User: The target is a bacterial protein containing a calcium/calmodulin-dependent protein kinase II association domain, with this sequence: MSKRPEEILEAWVSAINSGDVDGVLAMYDEGSVLIPTFSNKMINTPALLREYFEKLAARERLSVSLHRKKVIVQHIRGEVYSMSGLYCWQFDVDDELLSFEARFSYVVDMALPAPILHHHSSQIPRML

The starting minibinder is: QTLKELLLRKMRRFARRRGSLSPEARKAAERYMELAEKYGDKFTEDQAREYKQDFAQTVIILQN

Folding the sequences together gives this model.
């Protein structure tokens, strides 16, 4: 049975929540681009990707929770899909658990062993 | 202590604990504190929490 693109997103969430940095990195294609939630830099090399996720995983009580009912999957062509939606990051800041909602999009090629080609994650626009 | 005063105290502590902020992060932190000073009396508890979270995320982004 073929894997569905949503399974990549669930595996990604699980790897983040278990602190499995190598597992997270294994999902990203070598040429992937990440526009990250918690940096103003574009992450476009494996070394930068590792640095970003190692810093993120070092945060106390890090978690991400997916708003599953808001995930929109689009078939682009062939084995390529996009997934768009919302997730909520949490981690400690000065001994207080804070929450950071973010909008995401992924582009995945399900024919690849490391299927994530592009990942954009950004803070939700400010009301003011 | 009012909700505004508690919020401002937490924001100032956040900035102090991080030592040297980048110029951009420092400017953002100062502006967030100025706006909380001016308008924080109108925040509900949920709004104050959301404001603090937005402040923290913005400073983290600009510092990294």
């Amino acid at each position: 049975m073929s894997k569905r693109p949503e399974e990549i997103l669930e595996a990604w969430v699980s790897a983040i929540n278990s602190g499995d940095v190598d597992g997270v990195l294994a999902m990203y294609d070598e040429g992937s681009v990440l526009i990250p939630t918690f940096s103003n830099k574009m992450i476009n090399t494996p070394a930068l990707l590792r640095e970003y996720f190692e810093k993120l995983a070092a945060r106390e009580r890090l978690s991400v929770s997916l708003h599953r009912k808001k995930v929109i999957v689009q078939h682009i062509r062939g084995e390529v899909y996009s997934m768009s939606g919302l997730y909520c990051w949490q981690f400690d800041v000065d001994d207080e658990l804070l929450s950071f909602e973010a909008r995401f999009s992924y582009v995945v090629d399900m024919a690849l062993p490391a299927p994530i080609l592009h990942h954009h994650s950004s803070q939700i626009p400010r009301m003011l | 202590q009012t909700l505004k005063e508690l919020l401002l105290r937490k924001m100032r502590r956040f900035a102090r604990r991080r030592g040297s902020l980048s110029p951009e992060a420092r400017k953002a932190a100062e502006r967030y504190m100025e706006l909380a000073e001016k308008y924080g009396d109108k925040f509900t508890e949920d709004q104050a929490r959301e404001y603090k979270q937005d402040f923290a995320q913005t400073v983290i982004i600009l510092q990294n």

Where do they meet?

Advisor: The binder's helix 3 lies against target strand residues F91, L98, S99, F100 and Q123, and the loops carrying F38 and R126. Helix 1 faces target V93, D94 and E96. All structures and binding effects here come from computation, not measurement. Each trial is compared with the reference, the best design so far.

User: Trial 1 makes R17->K and R18->A in the binder. Both arginines form salt bridges with target D94, and R17 also packs against it. What happens?

Advisor: The pair is predicted to be harmless, and the reference stays. A18 loses contact, but K17 bridges to target D94 and D95, and binder R13 now pairs with D94. Neighbouring positive charges seem able to cover for one another.

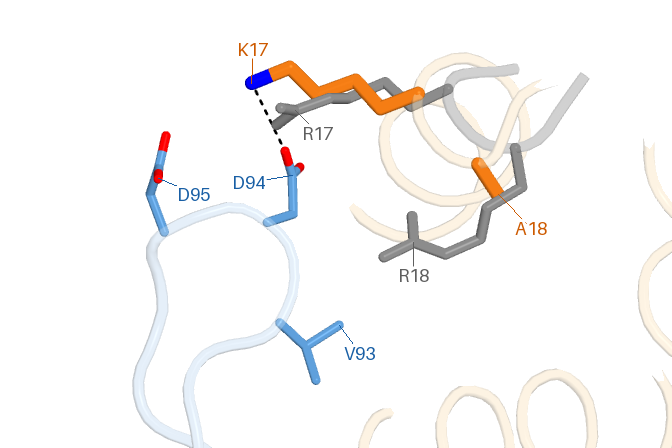
R17->K and R18->A near target V93, D94 and D95, with old side chains gray, new ones orange and target residues blue. Here and below, any dashes link polar atoms that lie close in one sampled model; the discussion ignores those that don't recur across predictions.

User: Trial 2 tries Q57->D and N64->G. Q57 rests against target F38, F100 and Q123, while N64 hydrogen-bonds to the F38 backbone and touches S39.

Advisor: This is predicted to be harmful and is dropped. No reliable binding arrangement emerges, so the new contacts are unknown. A short, charged aspartate may suit those aromatic rings poorly, and glycine has no side chain to offer, but either could be responsible.

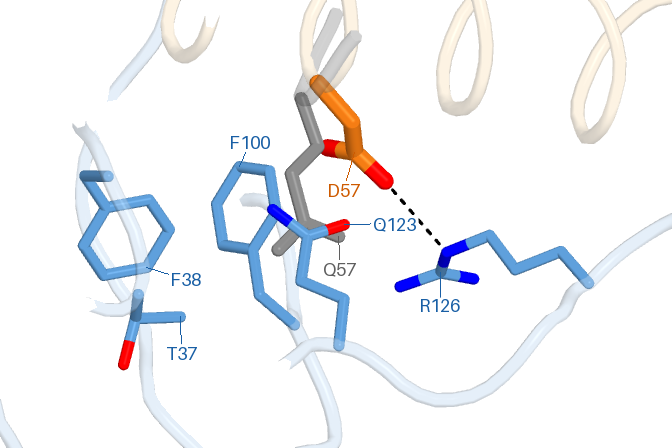
Q57->D with target T37, F38, F100, Q123 and R126.

User: Trial 3 brings Q53->E and A56->V. Q53 packs on target L98 and S99 and hydrogen-bonds to the S99 backbone. A56 only grazes target L98 and F100.

Advisor: Together they are predicted to be very helpful, and both enter the reference. E53 keeps the glutamine's contacts and adds a salt bridge to target R126. V56 packs against target V93, L98 and F100. One probably supplies a complementary charge while the other fills a hydrophobic gap, though their shares are unresolved.

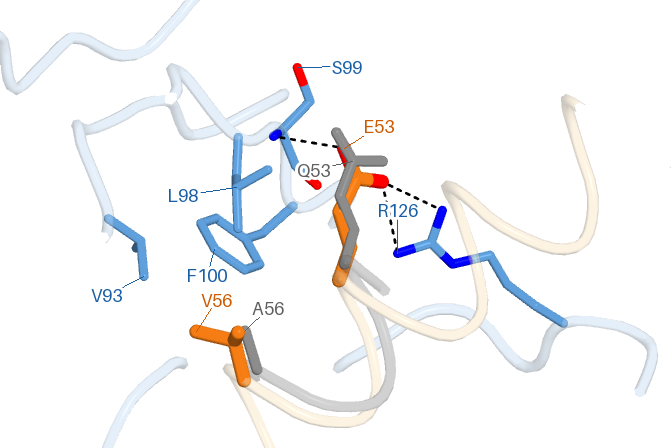
Q53->E and A56->V with target V93, L98, S99, F100 and R126.

User: What about R13->Y and F14->W in trial 4? R13 brushes target D94, and F14 sits against target V93.

Advisor: The prediction is that they are very harmful, so neither is kept. Y13 packs on D94 and W14 still meets V93, which does not explain the drop. Losing a positive charge beside an acidic loop may matter, or tryptophan may be too bulky.

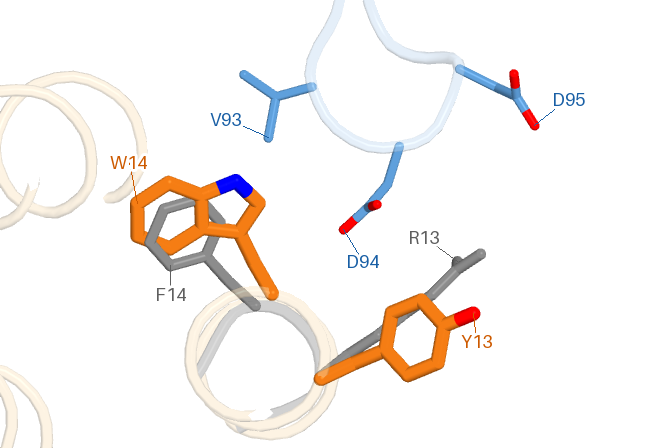
F14->W and R13->Y beside target V93, D94 and D95.

User: Trial 5 pairs R13->Y with E53->Q. R13 lightly touches target D94, and E53 contacts target L98, S99 and R126.

Advisor: These replacements are predicted to be harmful and are set aside. Q53 keeps the S99 backbone bond and touches target F100, but loses the R126 salt bridge. Y13 packs on target V93 and D94, while binder R9 takes over from R17 in bridging to D94. The result fits a useful charge at position 53, but the tyrosine could also be at fault.

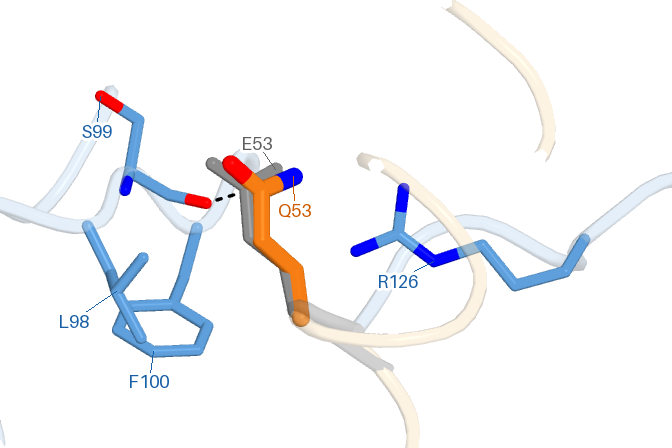
E53->Q with target L98, S99, F100 and R126.

User: In trial 6 it is E50->F and V56->I. E50 lies against target R126, and V56 against target V93, L98 and F100.

Advisor: The combination is predicted to be very harmful, leaving the reference as it is. The complex cannot be modelled with confidence. Both side chains grow, so crowding is plausible, but its source is unclear.

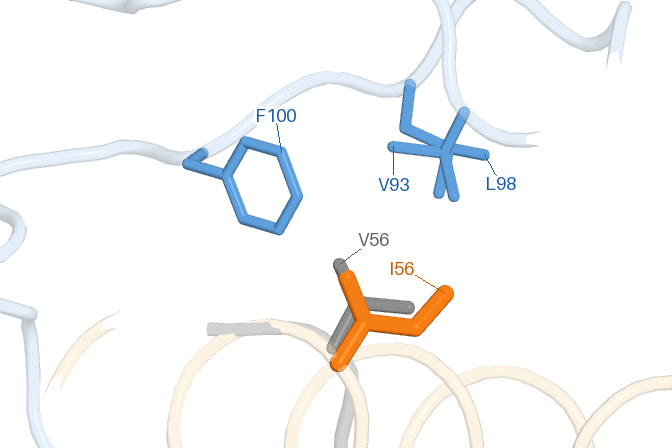
V56->I with target V93, L98 and F100.

User: Trial 7 has G19->P and I61->T. G19 is in a loop with no lasting target contact, and I61 packs on target F38 and N40.

Advisor: This pair is predicted to be helpful and is carried forward. T61 hydrogen-bonds to the target T37 backbone, packs along F38, S39 and N40, and makes a backbone-to-backbone bond with N40. Binder N64 adds a backbone bond to target S39. A small side chain with a hydroxyl probably suits this loop's exposed backbone. P19 stays off the target but might contribute by stiffening its own loop.

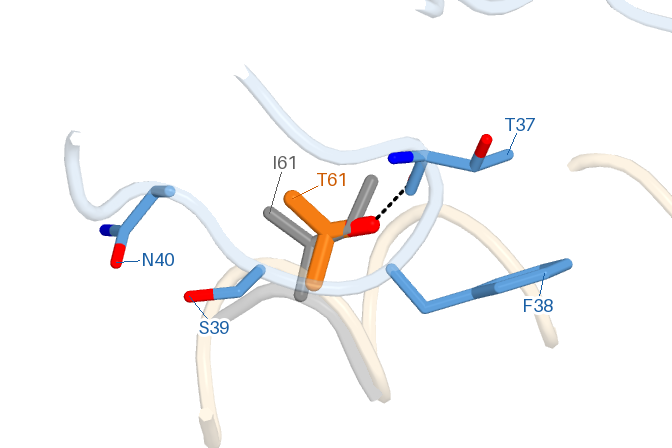
I61->T beside target T37, F38, S39 and N40.

User: How do E50->A and K52->L fare in trial 8? E50 packs on target R126 and bonds to it through the backbone. K52 forms a salt bridge with target E96.

Advisor: They are predicted to be helpful, and the reference takes both. A50 still touches R126, and L52 trades the salt bridge for packing on target L98. Extending the hydrophobic patch may be worth more than an exposed ion pair, and alanine's liking for helices could also help.

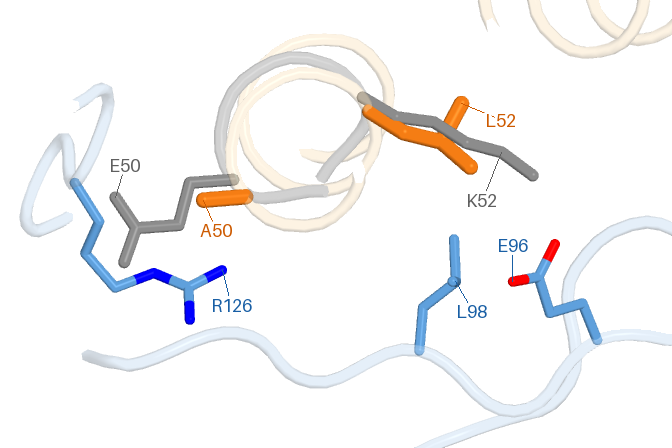
K52->L and E50->A with target E96, L98 and R126.

User: Trial 9 makes Q1->H and E34->A. Neither position has a steady target contact.

Advisor: Both together are predicted to be harmless, with no real gain, so they are not adopted. The new residues also stay clear of the target, which probably explains it. Elsewhere, binder T61 touches target F38, as it does in trial 7.

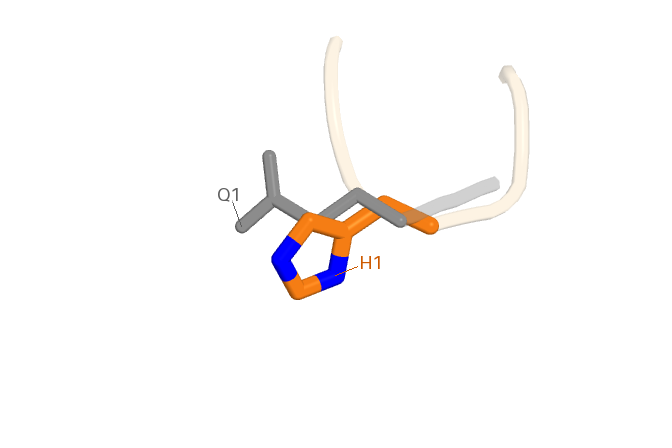
Q1->H, with no target residue near enough to draw.

User: And F55->M with Q63->N in trial 10? Both are on helix 3, without regular target contact.

Advisor: The predicted effect is neutral, and the reference holds. M55 makes no contact, and N63 just brushes target K55. Binder N64 swaps its backbone bond with target S39 for contacts with N40 and K41, perhaps an even exchange.

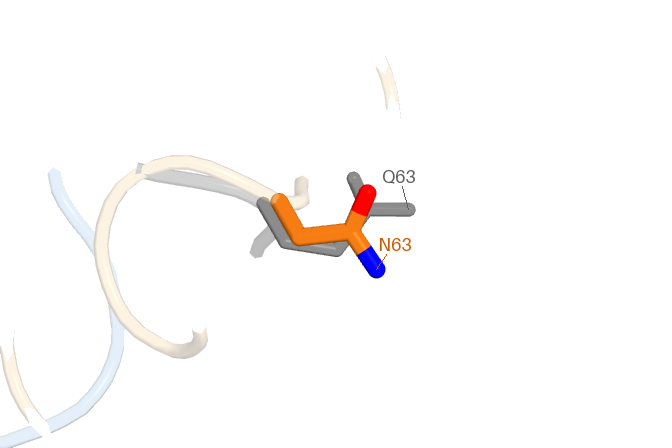
Q63->N, with no target residue in drawing range.

User: Trial 11 combines Q1->H with M33->I, a helix 2 position. Neither old residue engages the target.

Advisor: This is predicted to be harmless and is not taken up. H1 and I33 remain off the interface, and the fold apparently accepts one hydrophobic residue for another at 33.

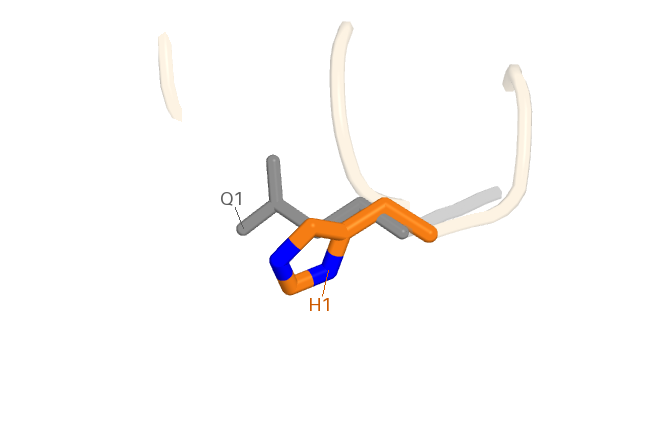
Q1->H, with no target residue close enough to show.

User: Trial 12 uses L3->V in helix 1 and K27->A in helix 2. Neither holds a contact with the target.

Advisor: Binding is predicted to be essentially unchanged, so the reference stands. The shorter side chains make no target contacts either, and presumably leave the binding face intact.

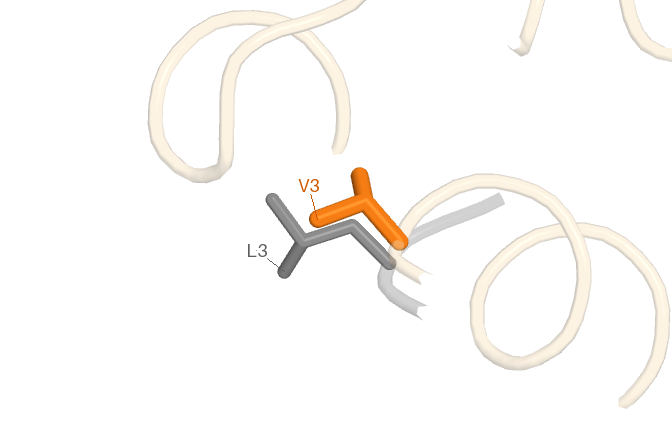
L3->V, with no target residue nearby to draw.

User: Trial 13 is R17->K with L62->I. R17 packs and pairs with target D94, and L62 skims target N40.

Advisor: These are predicted to be harmless, and neither is retained. K17 and I62 reproduce the old contacts. As in trial 1, lysine seems to supply the charge as well as arginine does.

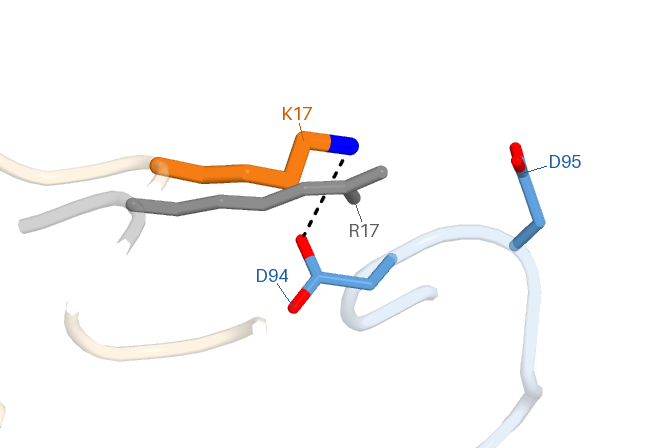
R17->K beside target D94 and D95.

User: Trial 14 makes A50->S and L62->G. A50 rests on target R126, and L62 has its faint contact with target N40.

Advisor: The pair is predicted to be very harmful and is discarded. S50 gains a hydrogen bond to R126, but G62 loses contact, binder T61 loses its bond to target T37, and binder R18 its bridge to target D94. Both replacements lower helix propensity, so helix 3 may loosen, especially with glycine next to T61.

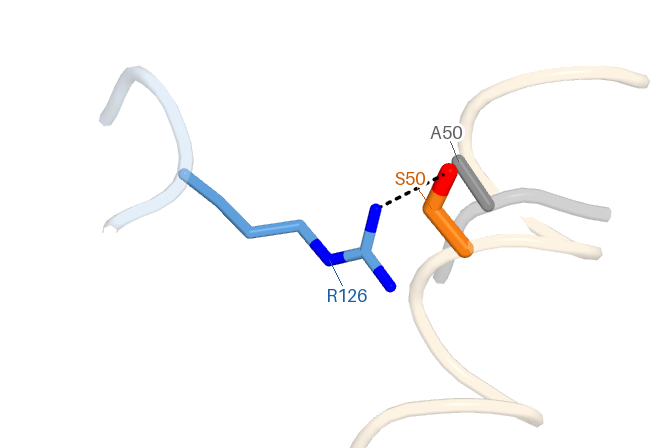
A50->S beside target R126.

User: What of R13->H and R18->K in trial 15? R13 is at the edge of contact with target D94, and R18 forms a salt bridge with it.

Advisor: They are predicted to be harmful, so both arginines stay. H13 packs on and hydrogen-bonds to D94, while K18 has no steady contact. In trial 1, R13 steps in when the R18 bridge goes. A mostly neutral histidine may be a weaker substitute.

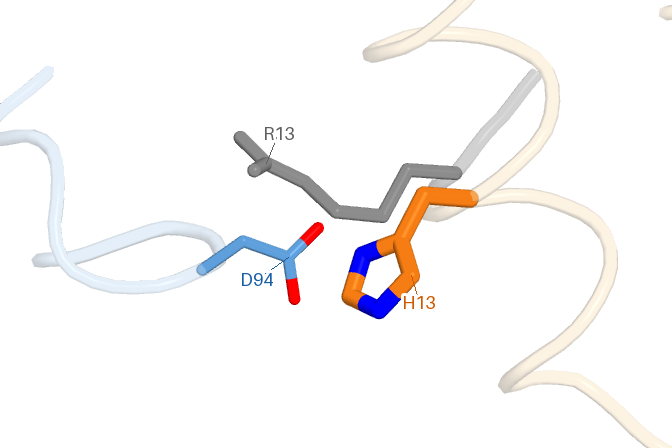
R13->H beside target D94.

User: Trial 16 tries F14->R and T61->Q. F14 packs on target V93, and T61 contacts target T37, S39 and N40.

Advisor: A very harmful effect is predicted, and the reference is kept. Q61 preserves the hydrogen bonds to T37 and N40. R14 still touches V93 but brings its positive charge near target R59, and binder R18 loses its bridge to target D94. Repulsion and the lost aromatic ring are likely causes, though the longer glutamine may contribute.

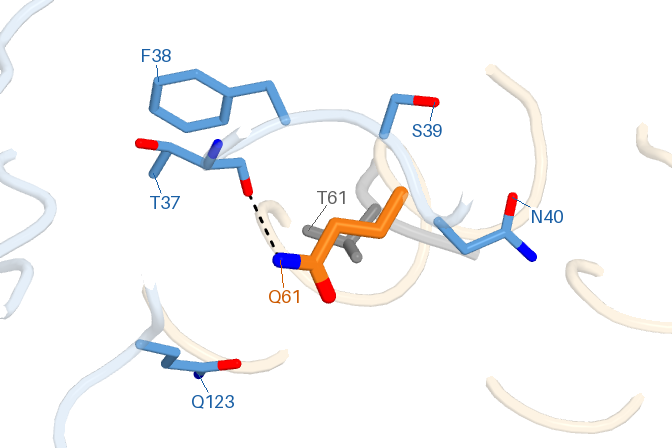
T61->Q with target T37, F38, S39, N40 and Q123.

User: Trial 17 makes K10->R and Q47->F. K10 forms a salt bridge with target E96, and Q47 lies against target M127.

Advisor: This is predicted to be harmful and is left out. R10 and F47 keep those contacts, but binder D54 loses its salt bridge to target R126 while gaining contacts with Q123 and M127. The phenyl ring might shift that target segment, though neither replacement is tested alone.

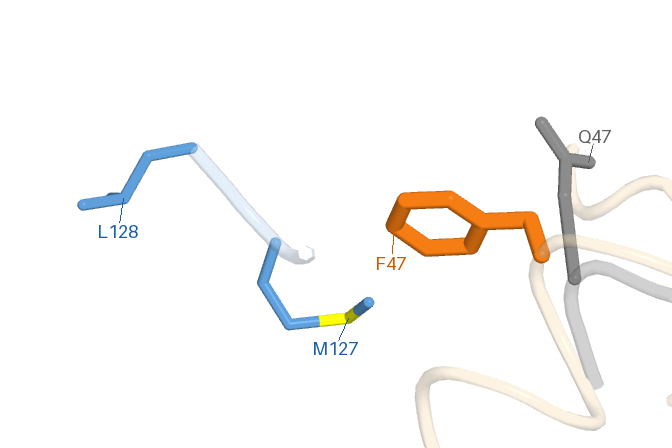
Q47->F near target M127 and L128.

User: Which design is best overall?

Advisor: The reference from trial 8, carrying G19->P, E50->A, K52->L, Q53->E, A56->V and I61->T. It is predicted to bind far better than the start, with a confidently modelled interface. Its sequence is: QTLKELLLRKMRRFARRRPSLSPEARKAAERYMELAEKYGDKFTEDQARAYLEDFVQTVITLQN

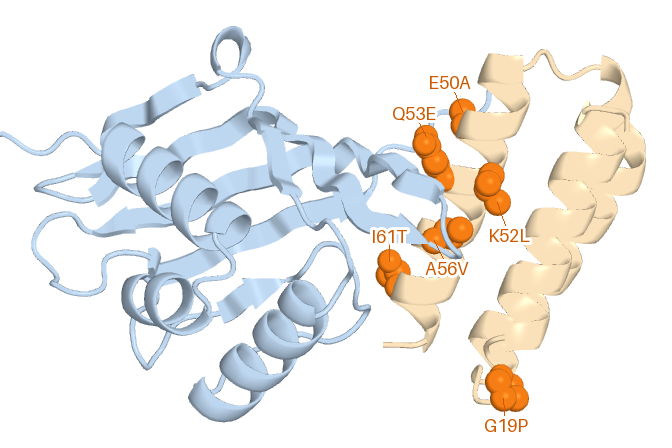
The final complex, with the target pale blue, the binder pale orange and side chains that differ from the start as orange spheres.

User: What does this target want from a binder?

Advisor: Replacements come in pairs, so individual preferences are inferences, but the predictions favor an interface carried by helix 3. Its hydrophobic core is leucine at 52, valine at 56 and isoleucine at 60, covering target V93, L98, F100, F91 and F38, with glutamine at 57 alongside. Acidic side chains at 53 and 54 pair with target R126, beside a small alanine at 50. Threonine at 61 and asparagine at 64 hydrogen-bond along the target loop from T37 to N40.

On helix 1, they favor phenylalanine at 14 against target V93, and positive charges at 10, 13 and 17 facing target D94 and E96. Lysine serves at 17, and binder positions 1, 3, 27, 33, 34, 55 and 63 tolerate the replacements tried.

The predictions argue against extra bulk at 14, 47, 50 and 56, a positive charge near target R59, a short acid at 57, removing the charge at 13, and glycine near the end of helix 3.